Engineer: The target is the hypervirulence associated protein TUDOR domain-containing protein from Saccharomonospora: MAEFKKGDRVRWDAGNQSSVGTVERKITSDTEAGGRSVRASEEHPQYLVRSEKSGKTAVHHPDKLHKAD

The starting antibody Fv, numbered sequentially along each chain, is: VH: EVKLDETGGGLVQPGRPMKLSCVASGFTFSKFVMNWVRQSPEKGLEWVAQIAKAEYGSETYYSDSVKGRFTISRDDSKSSVYLQMNNLRAEDMGIYYCTSRNVYFDYWGQGTLVTVSA VL: DVVMTQTPLSLPVSLGDQASISCRSSQSLEDSYGTNWLHWYLQKPGQSPKLLIYKASNRASGVPDRFSGSGSGTDFTLKISRVEAEDLGVYFCSQVLQVPYTFGGGTKLEIK

Structure prediction before any mutation:
């Protein structure tokens, strides 16, 4: 399982486009964040990320995130 | 024992502002995302705005129909959420509910009526 | 935006009948963990909507077991096994997966 930490620069695909941003938080329990309902656990975390371009947050499964430099 | 109490509705002329308030009790307010949802006979139930928990930076979201005109805010020390509505239009008319949500609970107030009349 | 379509718009029943209400979404409401973020609400006359079923199939606190929700993805059903007078009102489905949250147009359950 890919693991990220606050401050990591990451890339992800959003529809037909690629976005770049920063990890703000690891989510390890069910919550609402990024304008959506989020299922998460210690074993299956998700990540709150902030887009560099839009400044908006999103929540993604670690499999959808890739480190960017 | 959960209570959400909306106030501030009433009659307003088009183009004028109005501010709604909602005071919550019976649950830990800071652990809930807050929304405003409105209801009209013509459009039914419409989500209006959301404000995230403080631990997620109180990020705000708006429906396209109100973006730029409405501002949602919260004050966790007063267990309150607000909706500042500017440049009101006839299409904004309806009963406005504040709702309080976490993953398992979805609480609604009794609503406050907003009437927009020329 | 996710469009929510409810059928029927009006559902006349006799007390004791089974009732069934359909809700369809224009996009899947299922997240990557298999959770369907679809809620059902009942609005009785003069009242605000109240949560009836959360996450497609879970009864909210205090909801009688004659109410059941089912479905996944884009197709969801609410069933009432034996309609009672207190069940009358307007039923709404809503997707709560992501903003903007959207609601079905409602189904009015009424005595024929």
């Amino acid at each position: 399982m890919a693991e990220f930490k606050k401050g990591d620069r990451v890339r992800w695909d959003a529809g037909n486009q690629s976005s770049v941003g920063t990890v703000e938080r690891k989510i390890t329990s069910d919550t609402e964040a990024g304008g959506r309902s989020v299922r998460a656990s210690e074993e299956h975390p998700q990540y709150l990320v902030r887009s560099e371009k839009s400044g908006k947050t999103a929540v993604h499964h670690p499999d959808k995130l890739h480190k960017a430099d | 024992e959960v209570k959400l109490d909306e106030t501030g509705g009433g009659l307003v002329q088009p183009g004028r502002p109005m501010k709604l308030s909602c005071v919550a009790s019976g649950f830990t307010f800071s652990k809930f995302v807050m929304n405003w949802v409105r209801q009209s006979p013509e459009k039914g139930l419409e989500w209006v705005a959301q404000i995230a928990k403080a631990e997620y930076g109180s990020e705000t979201y708006y429906s396209d129909s109100v973006k730029g005109r409405f501002t949602i805010s919260r004050d966790d020390s007063k267990s309150s959420v607000y909706l500042q509505m500017n440049n009101l239009r006839a299409e904004d008319m309806g009963i406005y509910y504040c709702t309080s949500r976490n993953v398992y609970f979805d609480y609604w107030g009794q609503g406050t009526l907003v009437t927009v009349s020329a | 935006d996710v469009v929510m379509t409810q059928t029927p718009l009006s559902l006349p029943v006799s007390l004791g009948d089974q009732a069934s209400i359909s809700c369809r979404s224009s996009q899947s409401l299922e997240d990557s963990y298999g959770t369907n973020w679809l809620h059902w609400y009942l609005q009785k006359p003069g009242q605000s909507p109240k949560l009836l079923i959360y996450k497609a199939s879970n009864r909210a606190s205090g909801v009688p077991d004659r109410f059941s929700g089912s479905g996944s993805g884009t197709d969801f059903t609410l069933k009432i096994s034996r309609v009672e007078a207190e069940d009358l009102g307007v039923y709404f489905c809503s997707q709560v997966l992501q903003v903007p949250y959207t609601f079905g147009g409602g189904t009015k359950l009424e005595i024929k």

Analyst: Every structure and outcome we discuss is a computed prediction, plausible but not verified by measurement.

Engineer: How would VL Y33T change the binder's engagement with the target?

Analyst: It is predicted to weaken engagement greatly, so the starting design remains the baseline. In CDR-L1, the tyrosine lies against target R39, H44 and H61 and hydrogen-bonds to the H44 backbone. With threonine, no reliable complex emerges, perhaps because it is too short to cover that surface.

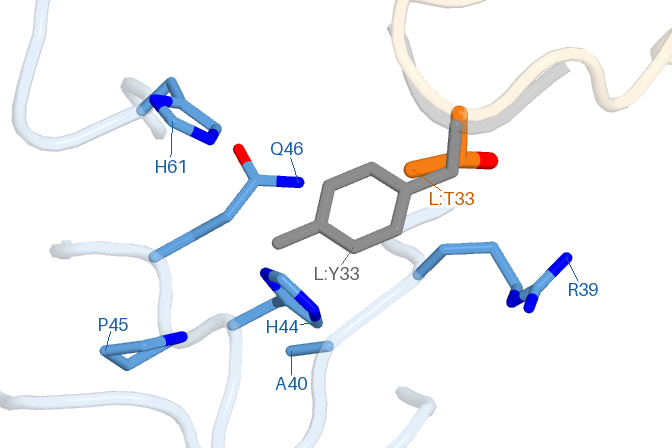
VL Y33T is overlaid on the earlier pose near target R39, H44 and H61, with the old side chain gray, the new orange and target residues blue. In every panel, a dashed line is a polar contact in that particular model; a bond that most other predictions lack is treated as absent in the text.

Engineer: Is VH Q50H better, worse or the same for binding?

Analyst: About the same in the prediction, and it is not kept. This CDR-H2 glutamine only grazes target E32 and G35, so there seems little to lose. Histidine makes no lasting contact, though VH Y56 now reaches target I27.

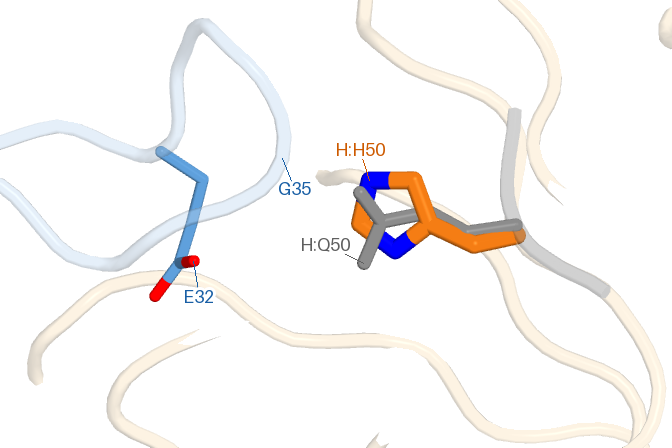
VH Q50H is shown with target E32 and G35.

Engineer: Should VH V33L+R101F+F105V keep, gain or lose binding?

Analyst: It is expected to lose heavily and is dropped. In the baseline, VH R101 in CDR-H3 forms a salt bridge with target E32, which VH V33 in CDR-H1 brushes, while VH F105 has no stable contact. The candidate cannot be placed with confidence. Losing the charge pair is a plausible cause, but the changes come together.

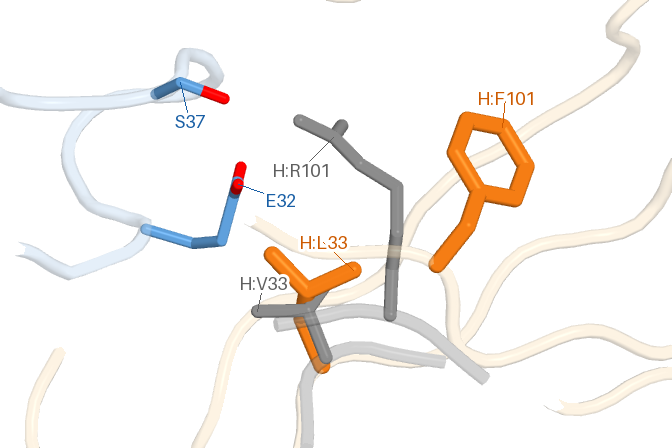
VH R101F and V33L appear with target E32 and S37.

Engineer: What does VH Y56F+Y104R with VL Y33F do to engagement?

Analyst: Modelled engagement is about unchanged, so the baseline stays. VH F56 retains the tyrosine's contacts with target R25, A33 and L48 and adds I27 and T31. Neither residue at VH 104 engages the target. VL F33 loses target H44 and H61, but still rests on R39 and gains a backbone hydrogen bond to it. Set beside threonine, this suggests the ring matters more than the hydroxyl.

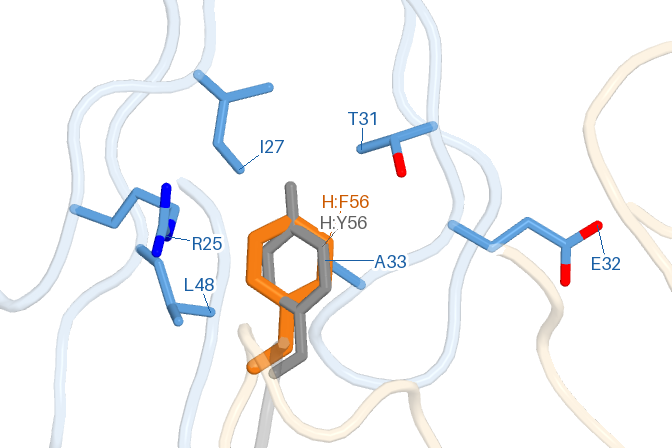
VH Y56F is shown among target R25, I27, T31, A33 and L48.

Engineer: How does VH Y56L compare with the baseline?

Analyst: Predicted binding is much the same, and the candidate is set aside. Leucine in this CDR-H2 position gives up target A33 but still meets R25 and L48, so a nonaromatic hydrophobic side chain apparently suffices.

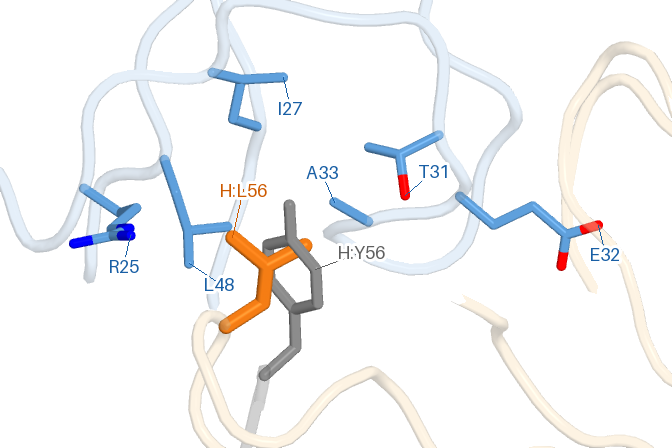
VH Y56L appears beside target R25, A33 and L48.

Engineer: Is VL D31K expected to keep, gain or lose binding?

Analyst: It is expected to keep it, leaving the baseline in place. The CDR-L1 aspartate only skims target R39, and lysine finds no steady partner, which may be why reversing the charge matters little. Nearby, VL Y33 gains a hydrogen bond to target H44 and loses contact with H61.

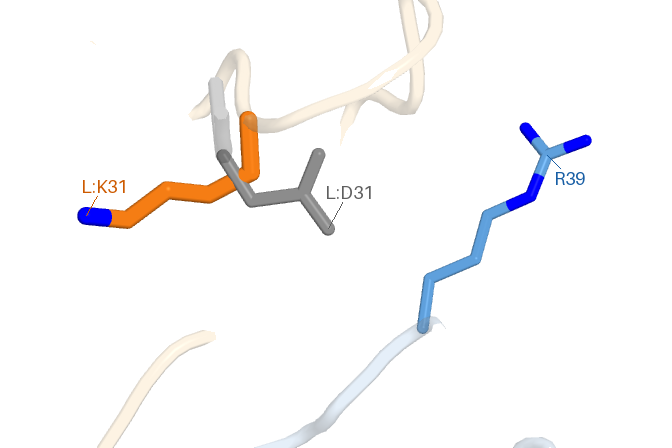
VL D31K is shown with target R39.

Engineer: How would VH Q50H+E55D+Y56L+G57L affect engagement?

Analyst: It greatly strengthens predicted engagement and becomes the baseline. Within CDR-H2, VH H50 now rests against target E32. VH D55 keeps the backbone hydrogen bond to target R25 but loses the salt bridge, and VH L56 covers target R25, I27 and T31. VH L57 reaches target E24 and L48, where glycine offered no contact. Elsewhere, VH R101 loses its packing against target E32.

The added nonpolar surface may explain the gain. VH Q50H and Y56L are each neutral alone, which points to the other changes or to the combination.

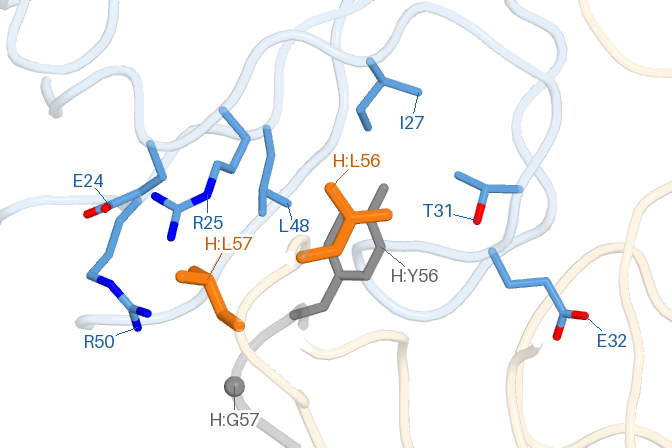
VH Y56L and G57L are shown with target E24, R25, I27, T31 and L48.

Engineer: Is VH F105V alone better, worse or the same?

Analyst: Better for computed binding, and it is carried forward. Neither side chain at this CDR-H3 position steadily touches the target, so the contacts do not explain it.

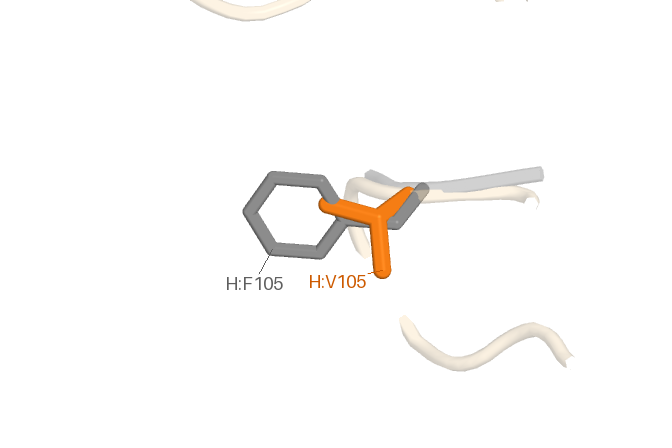
VH F105V is shown with no target residue near enough to draw.

Engineer: Should VH A52S+K53R with VL N58T keep, gain or lose binding?

Analyst: It is expected to gain, and all three changes join the baseline. VH 52 grazes target E32 before and after. VH R53 lightly touches target S29 as well as the T31 that lysine brushes, and VL 58 in CDR-L2 stays out of contact. Such faint contacts neither explain the gain nor single out a change.

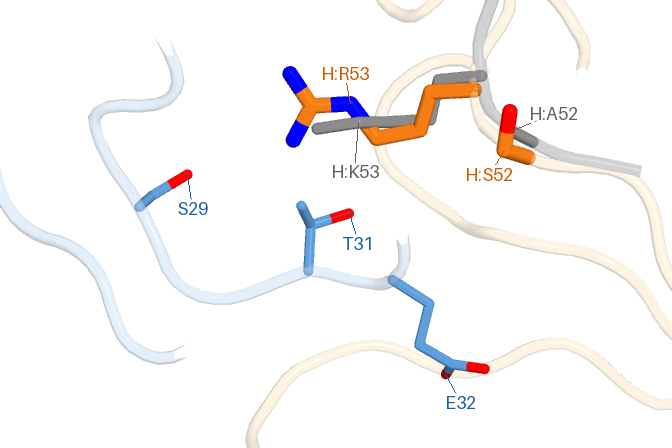
VH K53R and A52S appear with target S29, T31 and E32.

Engineer: How would VH S52R alter engagement?

Analyst: It sharply weakens predicted engagement, so serine stays. Serine sits just within reach of target E32, whereas arginine yields no dependable binding arrangement. A positive charge near glutamate sounds attractive, but a site that accepts alanine and serine probably lacks room for arginine.

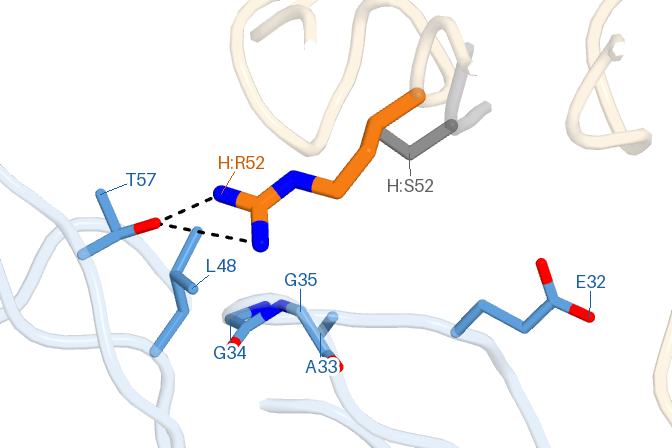
VH S52R is shown near target E32, A33, G34 and G35.

Engineer: Where does VL Y101R stand against the baseline?

Analyst: Its modelled binding is far worse, and it is discarded. The CDR-L3 tyrosine presses against target E32 and hydrogen-bonds to it, while arginine holds no contact. VH V33 also loses target E32, and VL W37 loses target R39. Opposite charge apparently cannot replace the ring's fit.

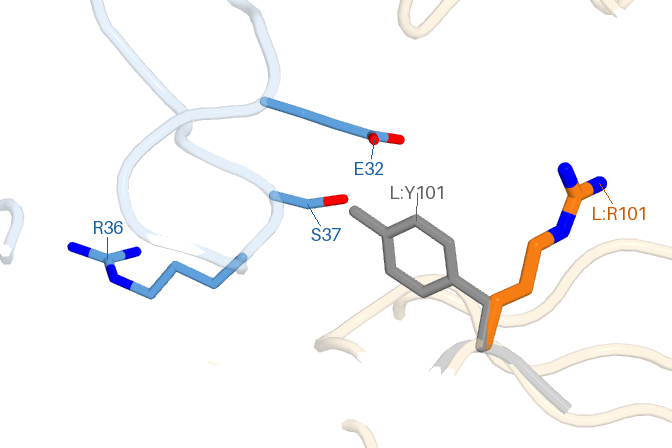
VL Y101R appears with target E32, R36 and S37.

Engineer: Would VL T35Y keep, gain or lose binding?

Analyst: It is predicted to lose binding, so threonine remains in CDR-L1. Tyrosine preserves the hydrogen bond to target R39 and adds packing there, while VH E59 gains target L48 and VL Q98 gains target R36. However, VL W37 loses its contact with target R39, suggesting that the larger residue disturbs a useful arrangement.

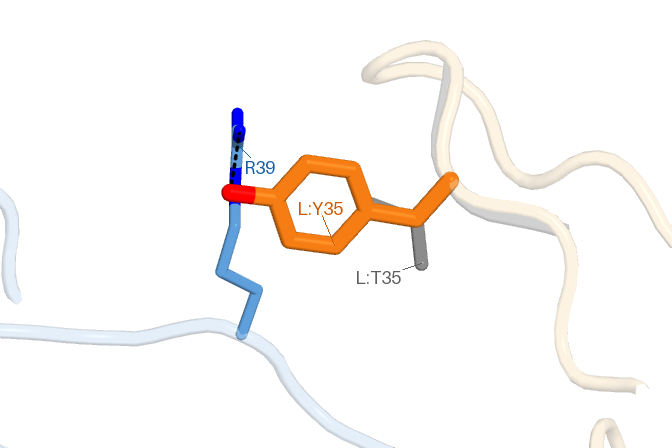
VL T35Y is shown beside target R39.

Engineer: What happens to engagement with VH V33D and VL Y33H+T35V?

Analyst: Computed engagement falls steeply, and nothing is kept. In the baseline, VH V33 lies against target E32, VL Y33 meets target R39 and H61, and VL T35 hydrogen-bonds to that arginine. The candidate has no trustworthy placement. Aspartate could repel target E32 and valine lacks threonine's hydroxyl, but the blame cannot be divided.

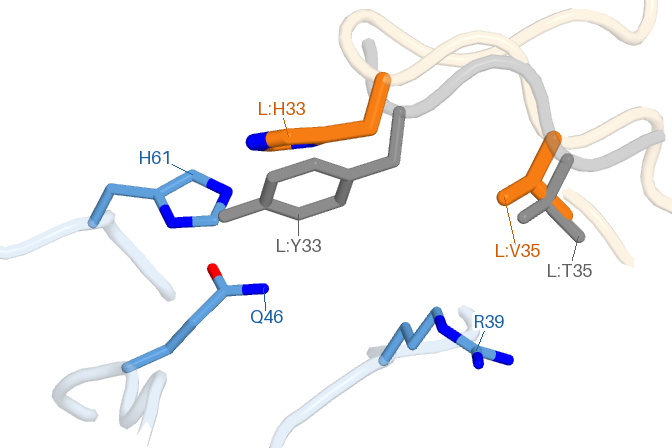
VL Y33H and T35V appear with target R39, Q46 and H61.

Engineer: Is VH S52A with VL T35F+L97Y+Q98A better, worse or the same?

Analyst: Worse in the prediction, so the baseline holds. VH 52 still skims target E32. In CDR-L3, VL Y97 retains the backbone hydrogen bond with target S37, and VL A98 settles against target R36, which glutamine only brushes. VL F35 trades the hydrogen bond to target R39 for packing. That echoes VL T35Y in adding a ring, though it is not isolated here.

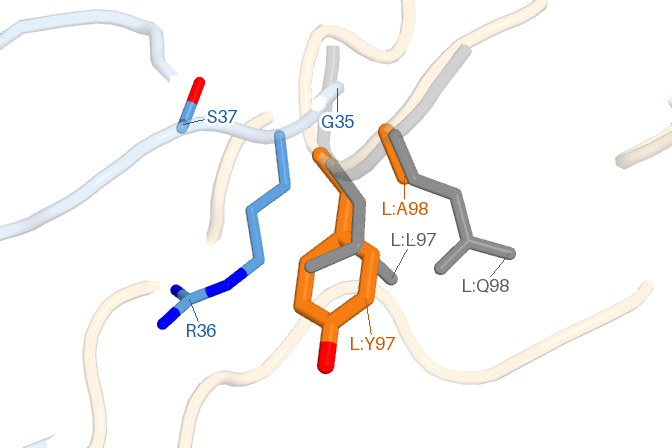
VL L97Y and Q98A are shown with target G35, R36 and S37.

Engineer: Does VL Q98A alone keep, gain or lose binding?

Analyst: It is expected to keep it, and is not adopted. Glutamine's glancing contacts with target G35 and R36 give way to alanine resting on R36. The previous candidate's loss therefore probably involves its other changes.

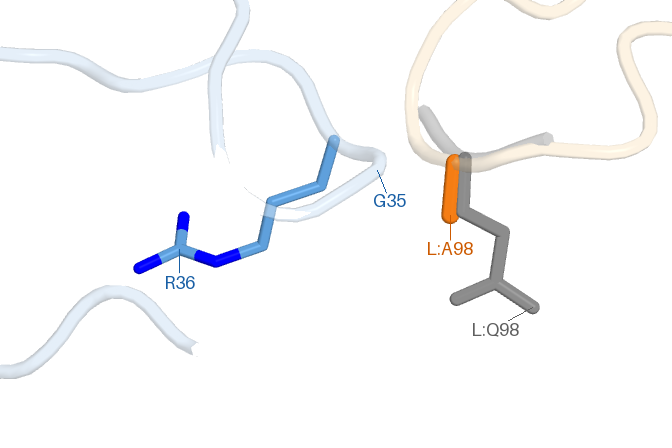
VL Q98A appears beside target G35 and R36.

Engineer: How would VH H50Q with VL D31E+T35F change engagement?

Analyst: It weakens modelled engagement and is dropped. VH Q50 hydrogen-bonds to target E32 in place of histidine's packing. VL E31 forms a salt bridge with target R36, whereas aspartate skims R39. VH E59 gains a salt bridge with target R50, and its hydrogen bond to the target G34 backbone passes to VH Y61. VL F35 again lies on target R39 without the hydrogen bond. The new polar contacts bring no net benefit, and the ring at VL 35 is a recurring suspect.

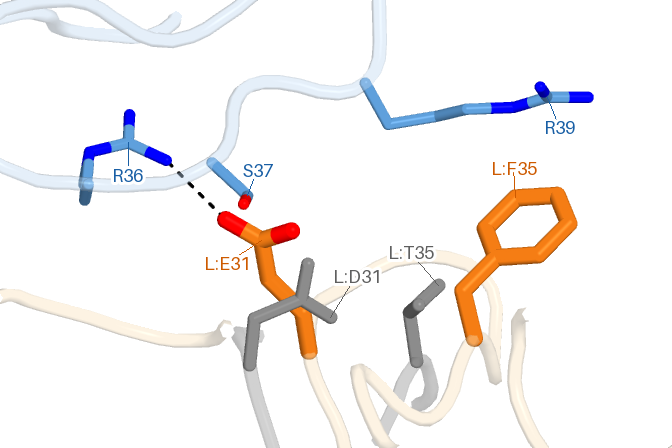
VL D31E and T35F are shown with target R36, S37 and R39.

Engineer: Is VL Y101G better, worse or the same as the baseline?

Analyst: Far worse for predicted binding, so tyrosine stays. Glycine loses both the hydrogen bond and the packing against target E32. As with arginine, the missing ring is a likely cause.

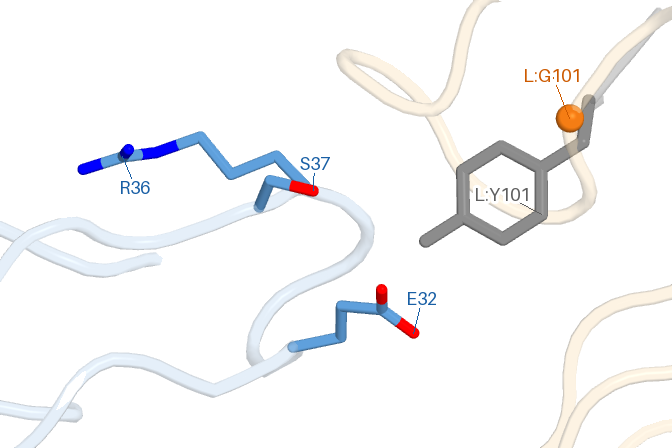
VL Y101G appears with target E32, R36 and S37.

Engineer: Should VH V103Y with VL L97W+Y101F keep, gain or lose binding?

Analyst: It is expected to keep it, and the baseline is unchanged. VH 103 in CDR-H3 rests on target D30 either way. VL W97 keeps the backbone bond with target S37 and adds packing on R36 and S37. VL F101 loses the hydrogen bond and only grazes target E32. The ring may be enough there, or the other changes may compensate.

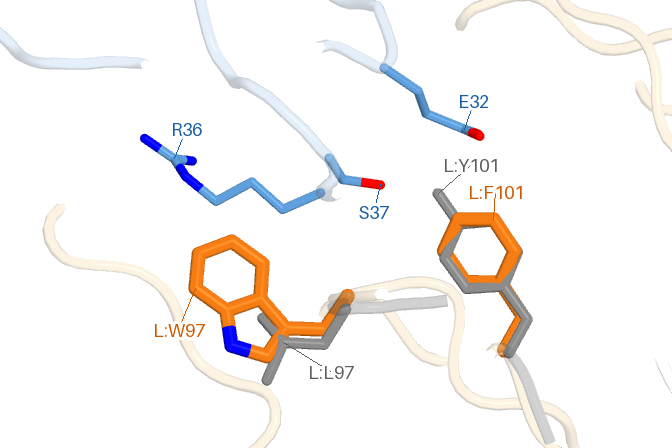
VL L97W and Y101F are shown with target E32, R36 and S37.

Engineer: Which design is best overall?

Analyst: The one carrying VH Q50H+A52S+K53R+E55D+Y56L+G57L+F105V and VL N58T, which is predicted to bind far better than the start. Its sequence is: VH: EVKLDETGGGLVQPGRPMKLSCVASGFTFSKFVMNWVRQSPEKGLEWVAHISRADLLSETYYSDSVKGRFTISRDDSKSSVYLQMNNLRAEDMGIYYCTSRNVYVDYWGQGTLVTVSA VL: DVVMTQTPLSLPVSLGDQASISCRSSQSLEDSYGTNWLHWYLQKPGQSPKLLIYKASTRASGVPDRFSGSGSGTDFTLKISRVEAEDLGVYFCSQVLQVPYTFGGGTKLEIK

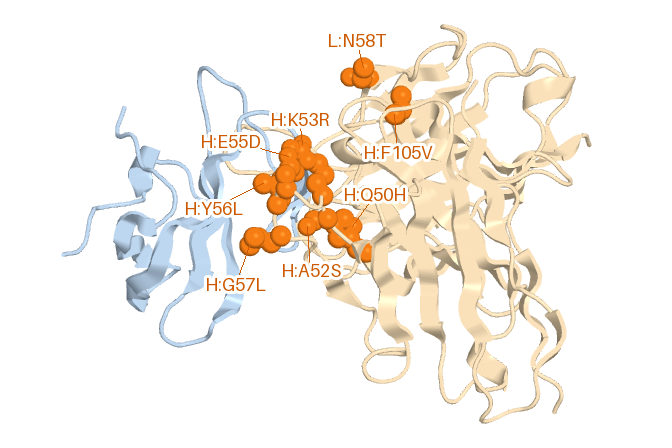
The final complex shows the target in pale blue and the binder in pale orange, with side chains that differ from the start as orange spheres.

Engineer: What does this target want from a binder?

Analyst: The predictions favor surrounding target E32 with a salt bridge from VH R101, packing from VH V33 and H50, and an aromatic ring at VL 101, where tyrosine also donates a hydrogen bond. Around target R39, they favor an aromatic VL 33, framework VL W37 and a small hydrogen-bonding threonine at VL 35.

The large predicted gain comes with a reshaped CDR-H2 whose leucines, VH L56 and L57, cover target E24, R25, I27, T31 and L48. VL V96, L97 and V99 hold target G35 and S37 through backbone hydrogen bonds, so side-chain identity seems freer at VL 97 and neighboring VL 98. Valine is favored over phenylalanine at VH 105 without any steady target contact.

The predictions argue against arginine at VH 52, a ring at VL 35, and removing the ring at VL 33 or VL 101. Replacing VH R101 or putting an acid at VH 33 also looks risky, though both appear only alongside other changes. An extra contact or a complementary charge is no guarantee of better predicted binding, since the side chain also seems to need the shape that fits its site.